User: How can an antibody grip a surface where greasy side chains lie among acids and bases, without burying an unpaired charge? The target is a DUF600 family protein from an unclassified Agarivorans.

Target: MDQNSVELLQKIFEIIDSDLSSKGFDYLRFEYSCLRWDGLGMKECSLTFHDDEGLHEDCSIEDHKIHFLFDDLHREMKDRGEDWKSCFIIFEQGKVKTRFGYEENPPPW

Starting Fv: VH: EVKLLESGPGLVAPSESLSITCTISGFSLTRNAVSWIRQPPGKGLEWLGVITSGGGTYFNSLFKSRLSITRDNSKSQVFLEMDSLQTDDTAMYYCAKIRLGAGLQYWGQGTSVTVSS VL: EIVMTQSPKFMSTSIGDRVNITCKATQNVNGYVTWYQQKPGQSPQALIFLADFRETGVPARFTGSGSGTDFTLTINNVKSEDLADYFCLQSYGYQRTFGSGTKLEIK

Computed backbone of the complex, before any changes:
């Protein structure tokens, strides 16, 4: 993965971390995913996190710049031949793992 | 805390229809897809279908002529209907929350359905 | 239809052993594989998603690997509570198919 894409992922992580921290959450793990249906002009994103109180589903990110950063990440990677349709970001135990999915026509679920 | 709970009739006569309700909590049906799965006794798992966050439905092609999936978002309920049951439709029936863009994430406890004459 | 061929069907092992369970797909599923554990009398629970991501709360002795058509669930240092059936699921495209399952017994 090129340096520009790594920097965009770091900014995305910082938005998620800042949003959760500003809300007072001391999270142990989060999962953020984004699916794209470019032929339909649609995206769907999901945030779930876990803290010492338990699981938090259907969470929102207040800083909407995250959506533009994902668009920039997709454009940067697509320009290099990586036209992903899904992005999964998982943080746990101080580590961030990412996975990109290249399913050409992902189902809407 | 995410929970799914299936409720069904238990016993169904051959050629009759099956109706199962999945009641969910801890997540929103307008933001998450829910899938139906069954497991015949001593056998593997069979995917039946899904209702998407937008309300669209998709079915296993082997069962599609007999299945209907609907929901009531205000009651946090998803409904499975299956027609023309036969004895080989005897199974444990599950609903499950889908992990967006991936597989089944959280499962209900299941409800047993026996088709017997 | 994508068929998931799971092996072995049955496995008997000892506490402390390492166990490998495999699923082979009839076509490339792009890592869209989830592994489930089903303990006796319980519903399935996810262990590994997207081939190698561990679910919250799943012990590190469970690992997933593989790509393309070949996927493996590895259980290191098997414990008595690992007595269960194990299933893979492919989630590539619109149809979902499960492997036939592996019954793990503890000697």
């Amino acid at each position: 993965m090129d340096q520009n894409s790594v920097e965009l992922l770091q900014k995305i992580f910082e938005i998620i971390d800042s949003d959760l921290s500003s809300k007072g959450f001391d999270y142990l793990r989060f999962e953020y995913s984004c699916l794209r249906w470019d032929g339909l002009g649609m995206k769907e994103c999901s945030l779930t996190f876990h803290d010492d109180e338990g699981l938090h589903e259907d969470c929102s990110i207040e800083d909407h710049k995250i959506h533009f950063l994902f668009d920039d990440l997709h454009r940067e990677m697509k320009d290099r031949g990586e036209d992903w349709k899904s992005c999964f970001i998982i943080f746990e135990q101080g580590k961030v793992k990412t996975r990109f999915g290249y399913e050409e026509n992902p189902p809407p679920w | 805390e995410v929970k799914l709970l299936e409720s069904g009739p238990g016993l169904v006569a051959p050629s009759e229809s099956l109706s199962i309700t999945c009641t969910i909590s801890g997540f929103s049906l307008t933001r998450n897809a829910v899938s139906w799965i069954r497991q015949p006794p001593g056998k593997g798992l069979e995917w039946l279908g899904v209702i998407t966050s937008g309300g669209g439905t998709y079915f296993n092609s082997l069962f599609k002529s007999r299945l209907s999936i609907t929901r009531d978002n205000s009651k946090s309920q998803v409904f499975l209907e299956m027609d023309s049951l036969q004895t080989d439709d005897t199974a444990m029936y599950y609903c499950a929350k889908i992990r967006l863009g991936a597989g089944l994430q959280y499962w209900g406890q299941g409800t047993s359905v026996t088709v017997s004459s | 239809e994508i068929v998931m061929t799971q092996s072995p069907k049955f496995m008997s092992t000892s506490i402390g052993d390492r166990v490998n369970i495999t699923c082979k797909a009839t076509q490339n599923v792009n890592g869209y594989v989830t592994w489930y554990q089903q303990k006796p009398g319980q519903s399935p629970q996810a262990l590994i998603f997207l081939a190698d991501f561990r679910e919250t709360g799943v012990p590190a002795r469970f690992t997933g690997s593989g790509s393309g058509t070949d996927f493996t669930l590895t259980i290191n240092n098997v414990k008595s509570e690992d007595l269960a059936d194990y299933f893979c699921l492919q989630s590539y495209g619109y149809q979902r198919t499960f492997g036939s399952g592996t019954k793990l017994e503890i000697k």

Model: It needs to match both shape and charge. All structures and binding changes here come from a computational model, not from measurement. Numbering is sequential along each chain. Binder residues are marked VH or VL; the others are the target's.

User: Is the mutant with VH tyrosine 58 to leucine and VL tyrosine 32 to histidine stronger than the starting baseline?

Model: No, it is predicted to be weaker. VH Leu58 keeps Trp109 but loses Pro108. VL His32 gains contact with Phe88 and trades a hydrogen bond to Ser86 for one to Glu103. The smaller side chains may cover the surface less well.

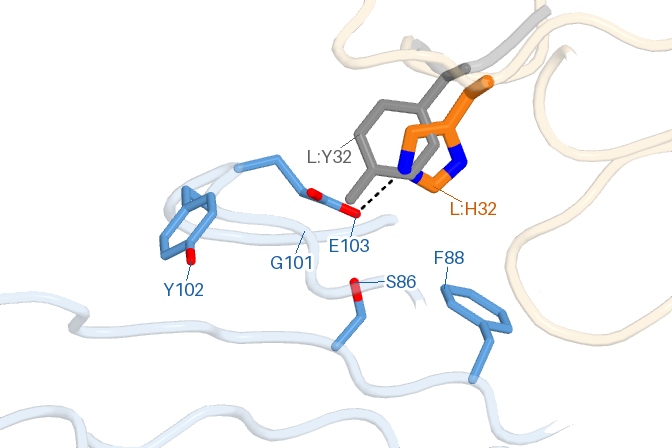
VL tyrosine 32 to histidine near Ser86, Phe88 and Glu103, with the old side chain gray, the new orange and target residues blue. In every panel, a dashed line is a polar contact in that particular model; the discussion ignores those that don't recur across predictions.

User: Do VH arginine 31 to leucine, VH serine 53 to threonine, VL phenylalanine 53 to threonine and VL arginine 96 to glutamate push affinity up or down?

Model: Far down, the model predicts, with no reliable binding mode. In the baseline, VH Arg31 meets Asp58, VH Ser53 grazes Glu44, VL Phe53 rests on Ile90, Lys97 and Arg99, and VL Arg96 lies against Trp109. Losing the ring or reversing the charge could each be costly.

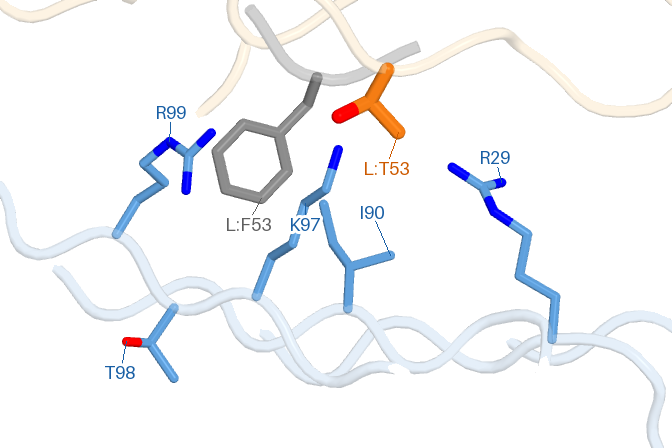
VL phenylalanine 53 to threonine near Ile90, Lys97 and Arg99.

User: Do VH valine 50 to glutamate and VH leucine 100 to histidine improve affinity?

Model: No, predicted affinity drops. VH position 50 loses Trp109, while VH position 100 leaves Leu35, Glu44 and Cys45 for that tryptophan. New hydrogen bonds elsewhere apparently cannot repay the lost nonpolar packing.

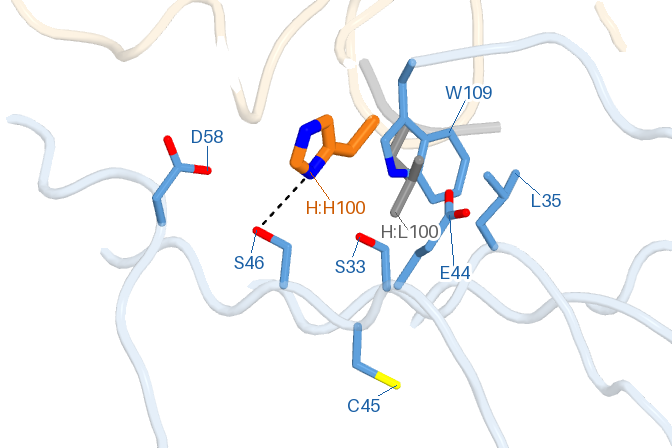
VH leucine 100 to histidine near Leu35, Glu44, Cys45 and Trp109.

User: Are VL glutamate 55 to tryptophan and VL glycine 93 to tyrosine enhancing, neutral or detrimental?

Model: Strongly detrimental in the prediction, leaving no credible complex. VL Glu55 sits unfavorably near Glu31, and VL Gly93 skims Pro107 and Trp109. Any electrostatic relief may be outweighed by crowding from the large rings.

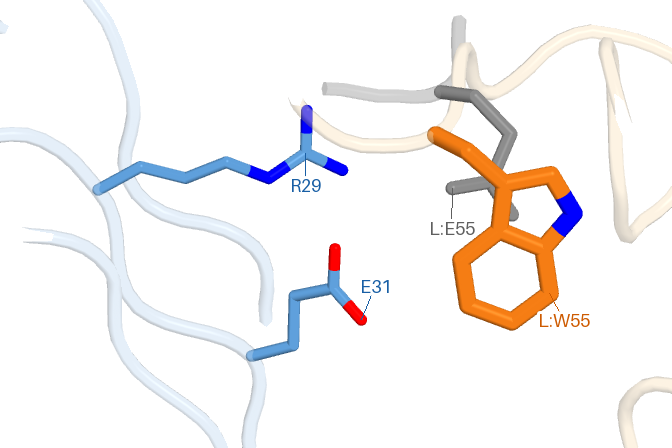
VL glutamate 55 to tryptophan near Arg29 and Glu31.

User: Gain, loss or no change from VH isoleucine 98 to aspartate and VH arginine 99 to histidine?

Model: A large predicted loss, with no dependable placement. These CDR-H3 mutations remove hydrophobic packing on Trp109 and the arginine that forms a salt bridge with Glu31. Either could matter.

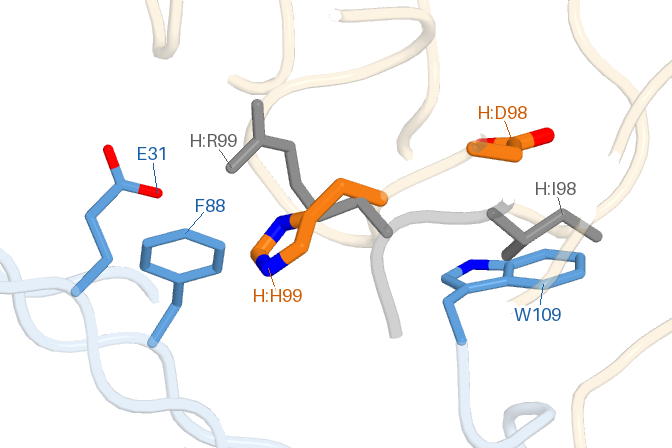
VH isoleucine 98 to aspartate and arginine 99 to histidine near Glu31 and Trp109.

User: Do VL tyrosine 92 to arginine and VL tyrosine 94 to tryptophan make a stronger binder?

Model: No, it is expected to be much weaker, and its orientation is uncertain. In the baseline, VL Tyr92 contacts Glu103, and VL Tyr94 lies along Pro107, Pro108 and Trp109. Perhaps this tail cannot accommodate a larger ring.

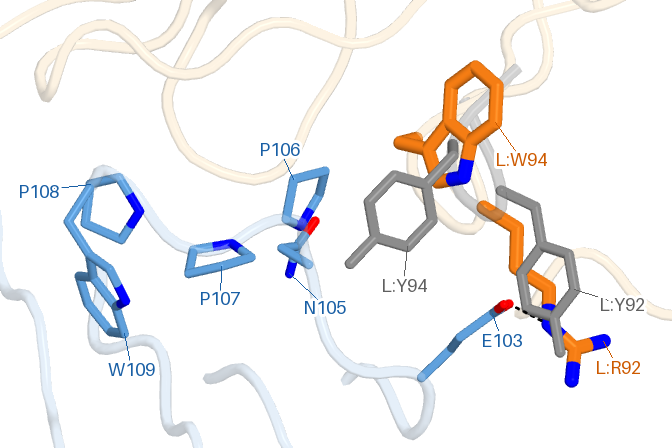
VL tyrosine 92 to arginine and tyrosine 94 to tryptophan near Glu103, Pro108 and Trp109.

User: Does affinity go up or down with VH lysine 97 to leucine and VH glycine 101 to leucine?

Model: Up, as modelled, so this becomes the baseline. VH position 97 gives up its salt bridge to Glu57, which now hydrogen-bonds with VH Asn32. VH Leu101 exchanges a backbone hydrogen bond to Trp109 for packing on Ser33, Leu35 and Phe88. Covering that largely hydrophobic patch plausibly outweighs both losses.

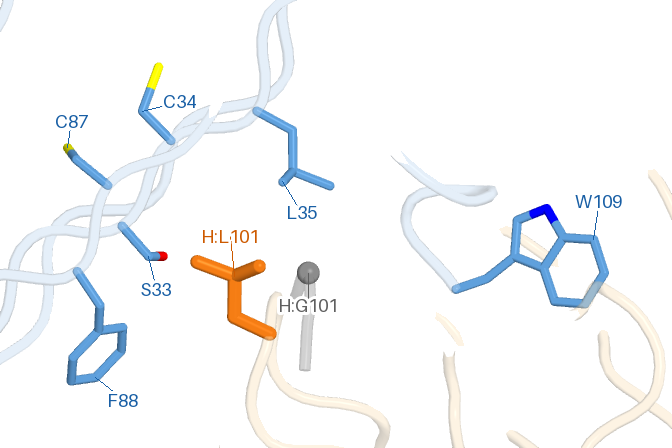
VH glycine 101 to leucine near Ser33, Leu35 and Phe88.

User: Is affinity improved by VH leucine 100 to tyrosine and VL phenylalanine 49 to tryptophan?

Model: No, computed affinity falls sharply. VL Trp49 keeps Phe88 and adds Ile90, but VH position 100 abandons Ser33, Leu35, Glu44, Cys45 and Pro108 for Glu31. The tyrosine may not fit the leucine's niche.

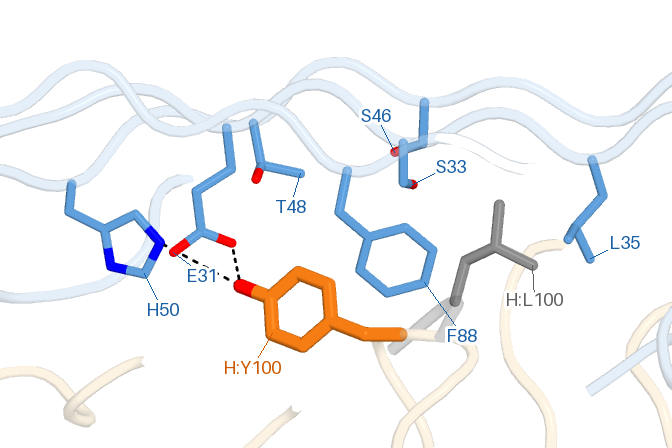
VH leucine 100 to tyrosine near Glu31, Ser33 and Leu35.

User: How would you classify VH leucine 97 to phenylalanine, VH isoleucine 98 to valine, VL glycine 31 to serine and VL threonine 56 to valine?

Model: Enhancing, by prediction, and all four enter the baseline. VH Phe97 reaches Leu55, which the leucine missed, and VH Val98 keeps Trp109. VL Ser31 just brushes Arg99. VL Val56 replaces a hydrogen bond to Arg29 with packing and retains His50. Better nonpolar coverage may be responsible, though no single mutation can be credited.

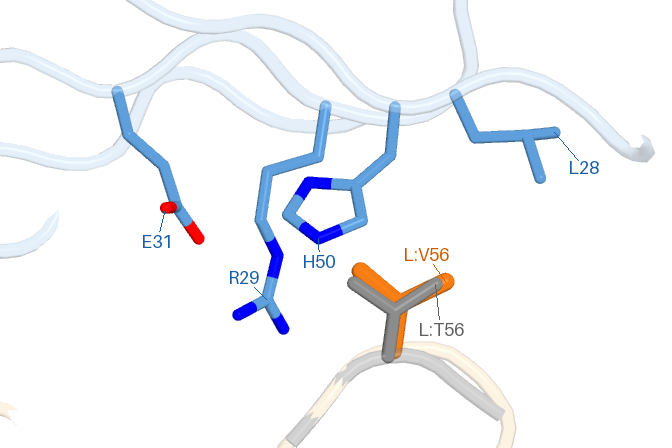
VL threonine 56 to valine near Arg29 and His50.

User: Gain, loss or no change from VH leucine 100 to phenylalanine and VL aspartate 52 to histidine?

Model: A large modelled loss. VH Phe100 keeps Ser33, Cys34 and Leu35, swapping Glu44 for Phe88. VL His52 forfeits the salt bridges to Lys97 and Arg99 and a backbone hydrogen bond, suggesting that this basic pair needs an acid.

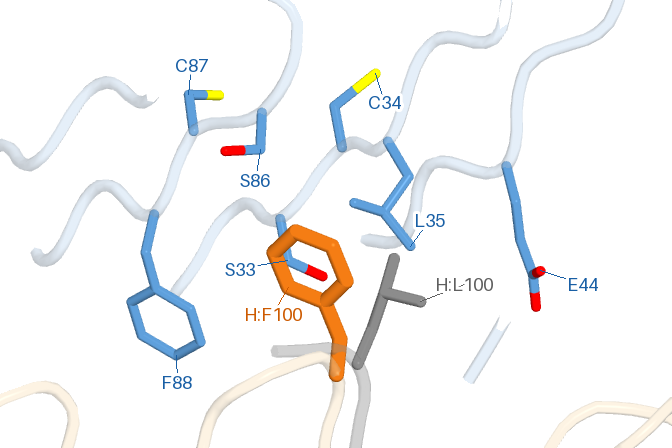
VH leucine 100 to phenylalanine near Leu35, Glu44 and Phe88.

User: Is the mutant with VH phenylalanine 27 to lysine and VH arginine 31 to asparagine stronger?

Model: No, far weaker in the model. VH Lys27 bridges to Glu57 and Asp58, where the ring made only glancing contact, but VH Asn31 loses the arginine's bridge to Glu57. The VH N-terminus also loses hydrogen bonds to Leu55 and His56. Removing the ring might unsettle CDR-H1.

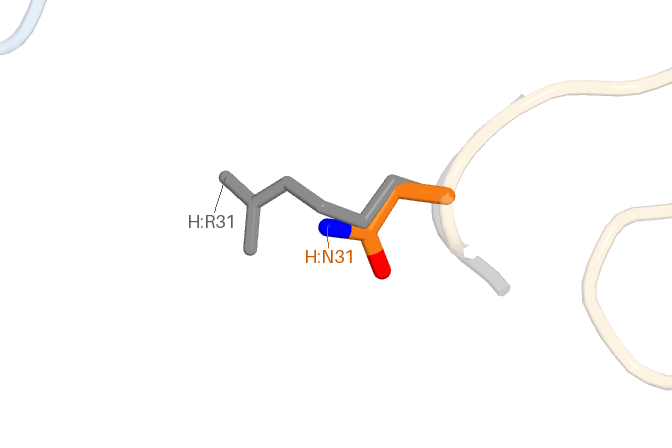
VH arginine 31 to asparagine, with the old binder laid onto the new pose and no target residue close enough to draw.

User: Up or down with VH glycine 26 to glutamate and VH valine 98 to glutamine?

Model: Neither, the prediction suggests, so the baseline stays. VH Glu26 loses only a faint touch on Glu57, and VH Gln98 still leans on Trp109. Those N-terminal hydrogen bonds vanish here too, so they seem dispensable.

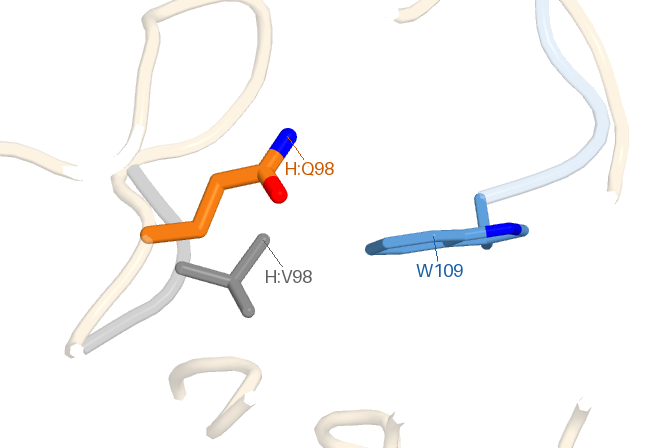
VH valine 98 to glutamine beside Trp109.

User: Do VH valine 98 to aspartate and VL valine 56 to threonine improve affinity?

Model: No, predicted affinity drops steeply. VL Thr56 regains its hydrogen bond to Arg29 but loses packing there and on His50. VH Asp98 lets go of Trp109. Since glutamine is tolerated, a short, charged side chain is the likelier problem than polarity itself.

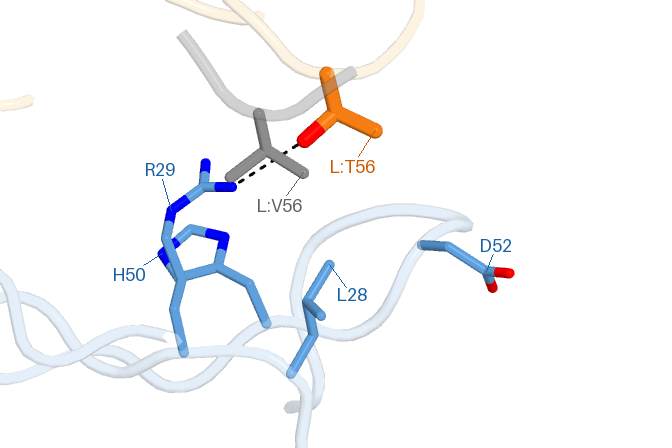
VL valine 56 to threonine near Arg29 and His50.

User: Enhancing, neutral or detrimental: VH arginine 31 to lysine, VH leucine 100 to phenylalanine, VL valine 56 to threonine and VL tyrosine 94 to valine?

Model: Detrimental, as computed. VH Lys31 fails to keep the Glu57 salt bridge, and VH Phe100 retains only Leu35, which may explain the decline. VL Thr56 hydrogen-bonds to Arg29 and His50, while VL Val94 preserves the contacts with Pro108 and Trp109.

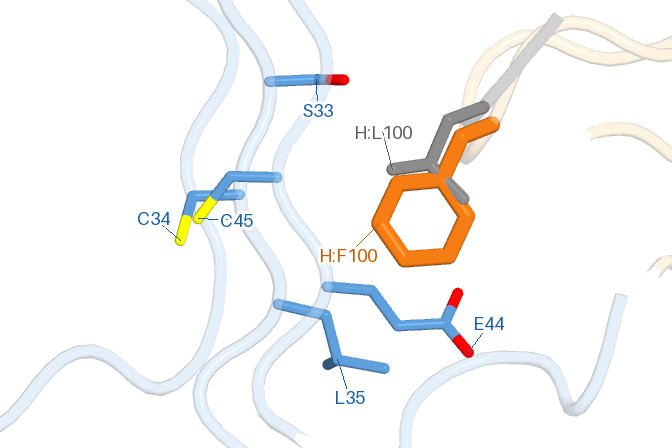
VH leucine 100 to phenylalanine near Ser33, Leu35 and Glu44.

User: Gain, loss or no change from VH serine 28 to phenylalanine and VH phenylalanine 97 to histidine?

Model: Essentially no predicted change, so neither is kept. VH position 28 skims Glu57 either way. VH His97 loosens the contact with Leu55, and VH Arg31 loses its salt bridge. The contacts do not explain why this costs so little.

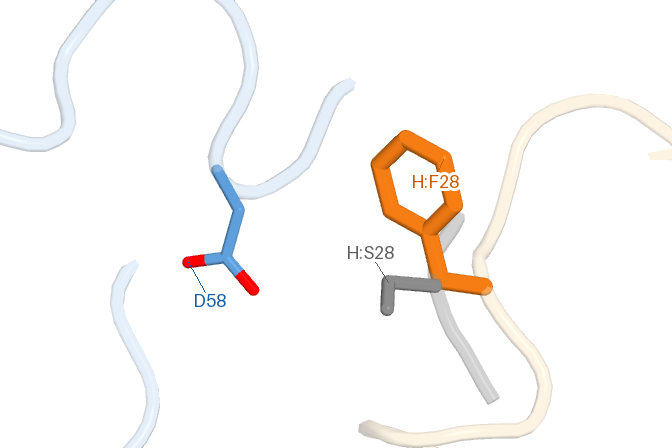
VH serine 28 to phenylalanine near Asp58.

User: Do VL arginine 54 to tyrosine and VL serine 91 to glycine give a stronger binder?

Model: Yes, it is predicted to be stronger, and both are kept. VL Tyr54 preserves the backbone hydrogen bond to Arg29, and VL position 91 still only grazes Pro107. VL Glu55 no longer sits close to Glu31, which may ease repulsion, but the direct contacts explain little.

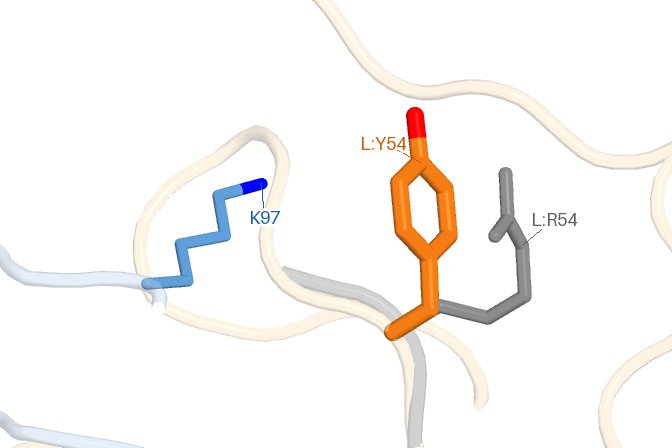
VL arginine 54 to tyrosine near Lys97.

User: Which design is best overall, and what does this target want?

Model: That last mutant, which has a confidently modelled interface and is predicted to be far better than the start.

Final Fv: VH: EVKLLESGPGLVAPSESLSITCTISGFSLTRNAVSWIRQPPGKGLEWLGVITSGGGTYFNSLFKSRLSITRDNSKSQVFLEMDSLQTDDTAMYYCAFVRLLAGLQYWGQGTSVTVSS VL: EIVMTQSPKFMSTSIGDRVNITCKATQNVNSYVTWYQQKPGQSPQALIFLADFYEVGVPARFTGSGSGTDFTLTINNVKSEDLADYFCLQGYGYQRTFGSGTKLEIK

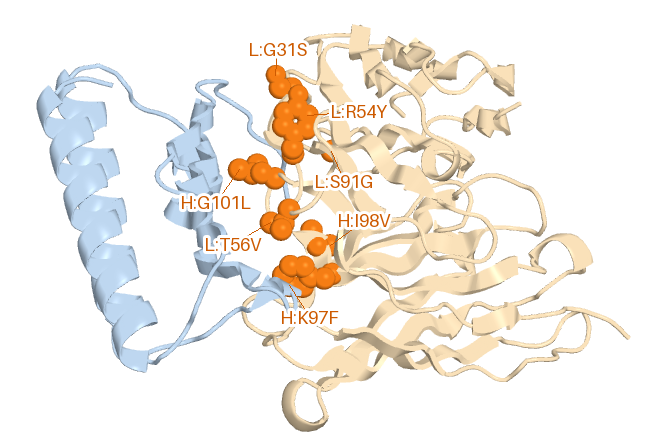
The whole final complex, with the target pale blue, the binder pale orange and side chains that differ from the start as orange spheres.

The predictions favor a hydrophobic CDR-H3 tip, with leucines at VH 100 and 101 covering the strands around Leu35 and Phe88. VL Phe49, Leu50 and Phe53 extend that cover, and VL Val56 rests on Arg29 and His50. Trp109 is best enclosed, by VH Val50, Tyr58, an uncharged VH 98 and VL Arg96. Around this packing, the favored charges are VL Asp52 against Lys97 and Arg99, VH Arg99 against Glu31 and, less certainly, VH Arg31 against Glu57.

The predictions argue against rings at VH 100, acids at VH 50 or 98, and extra bulk at VL 93 or 94. Because every mutant combines mutations, each of these preferences remains an inference.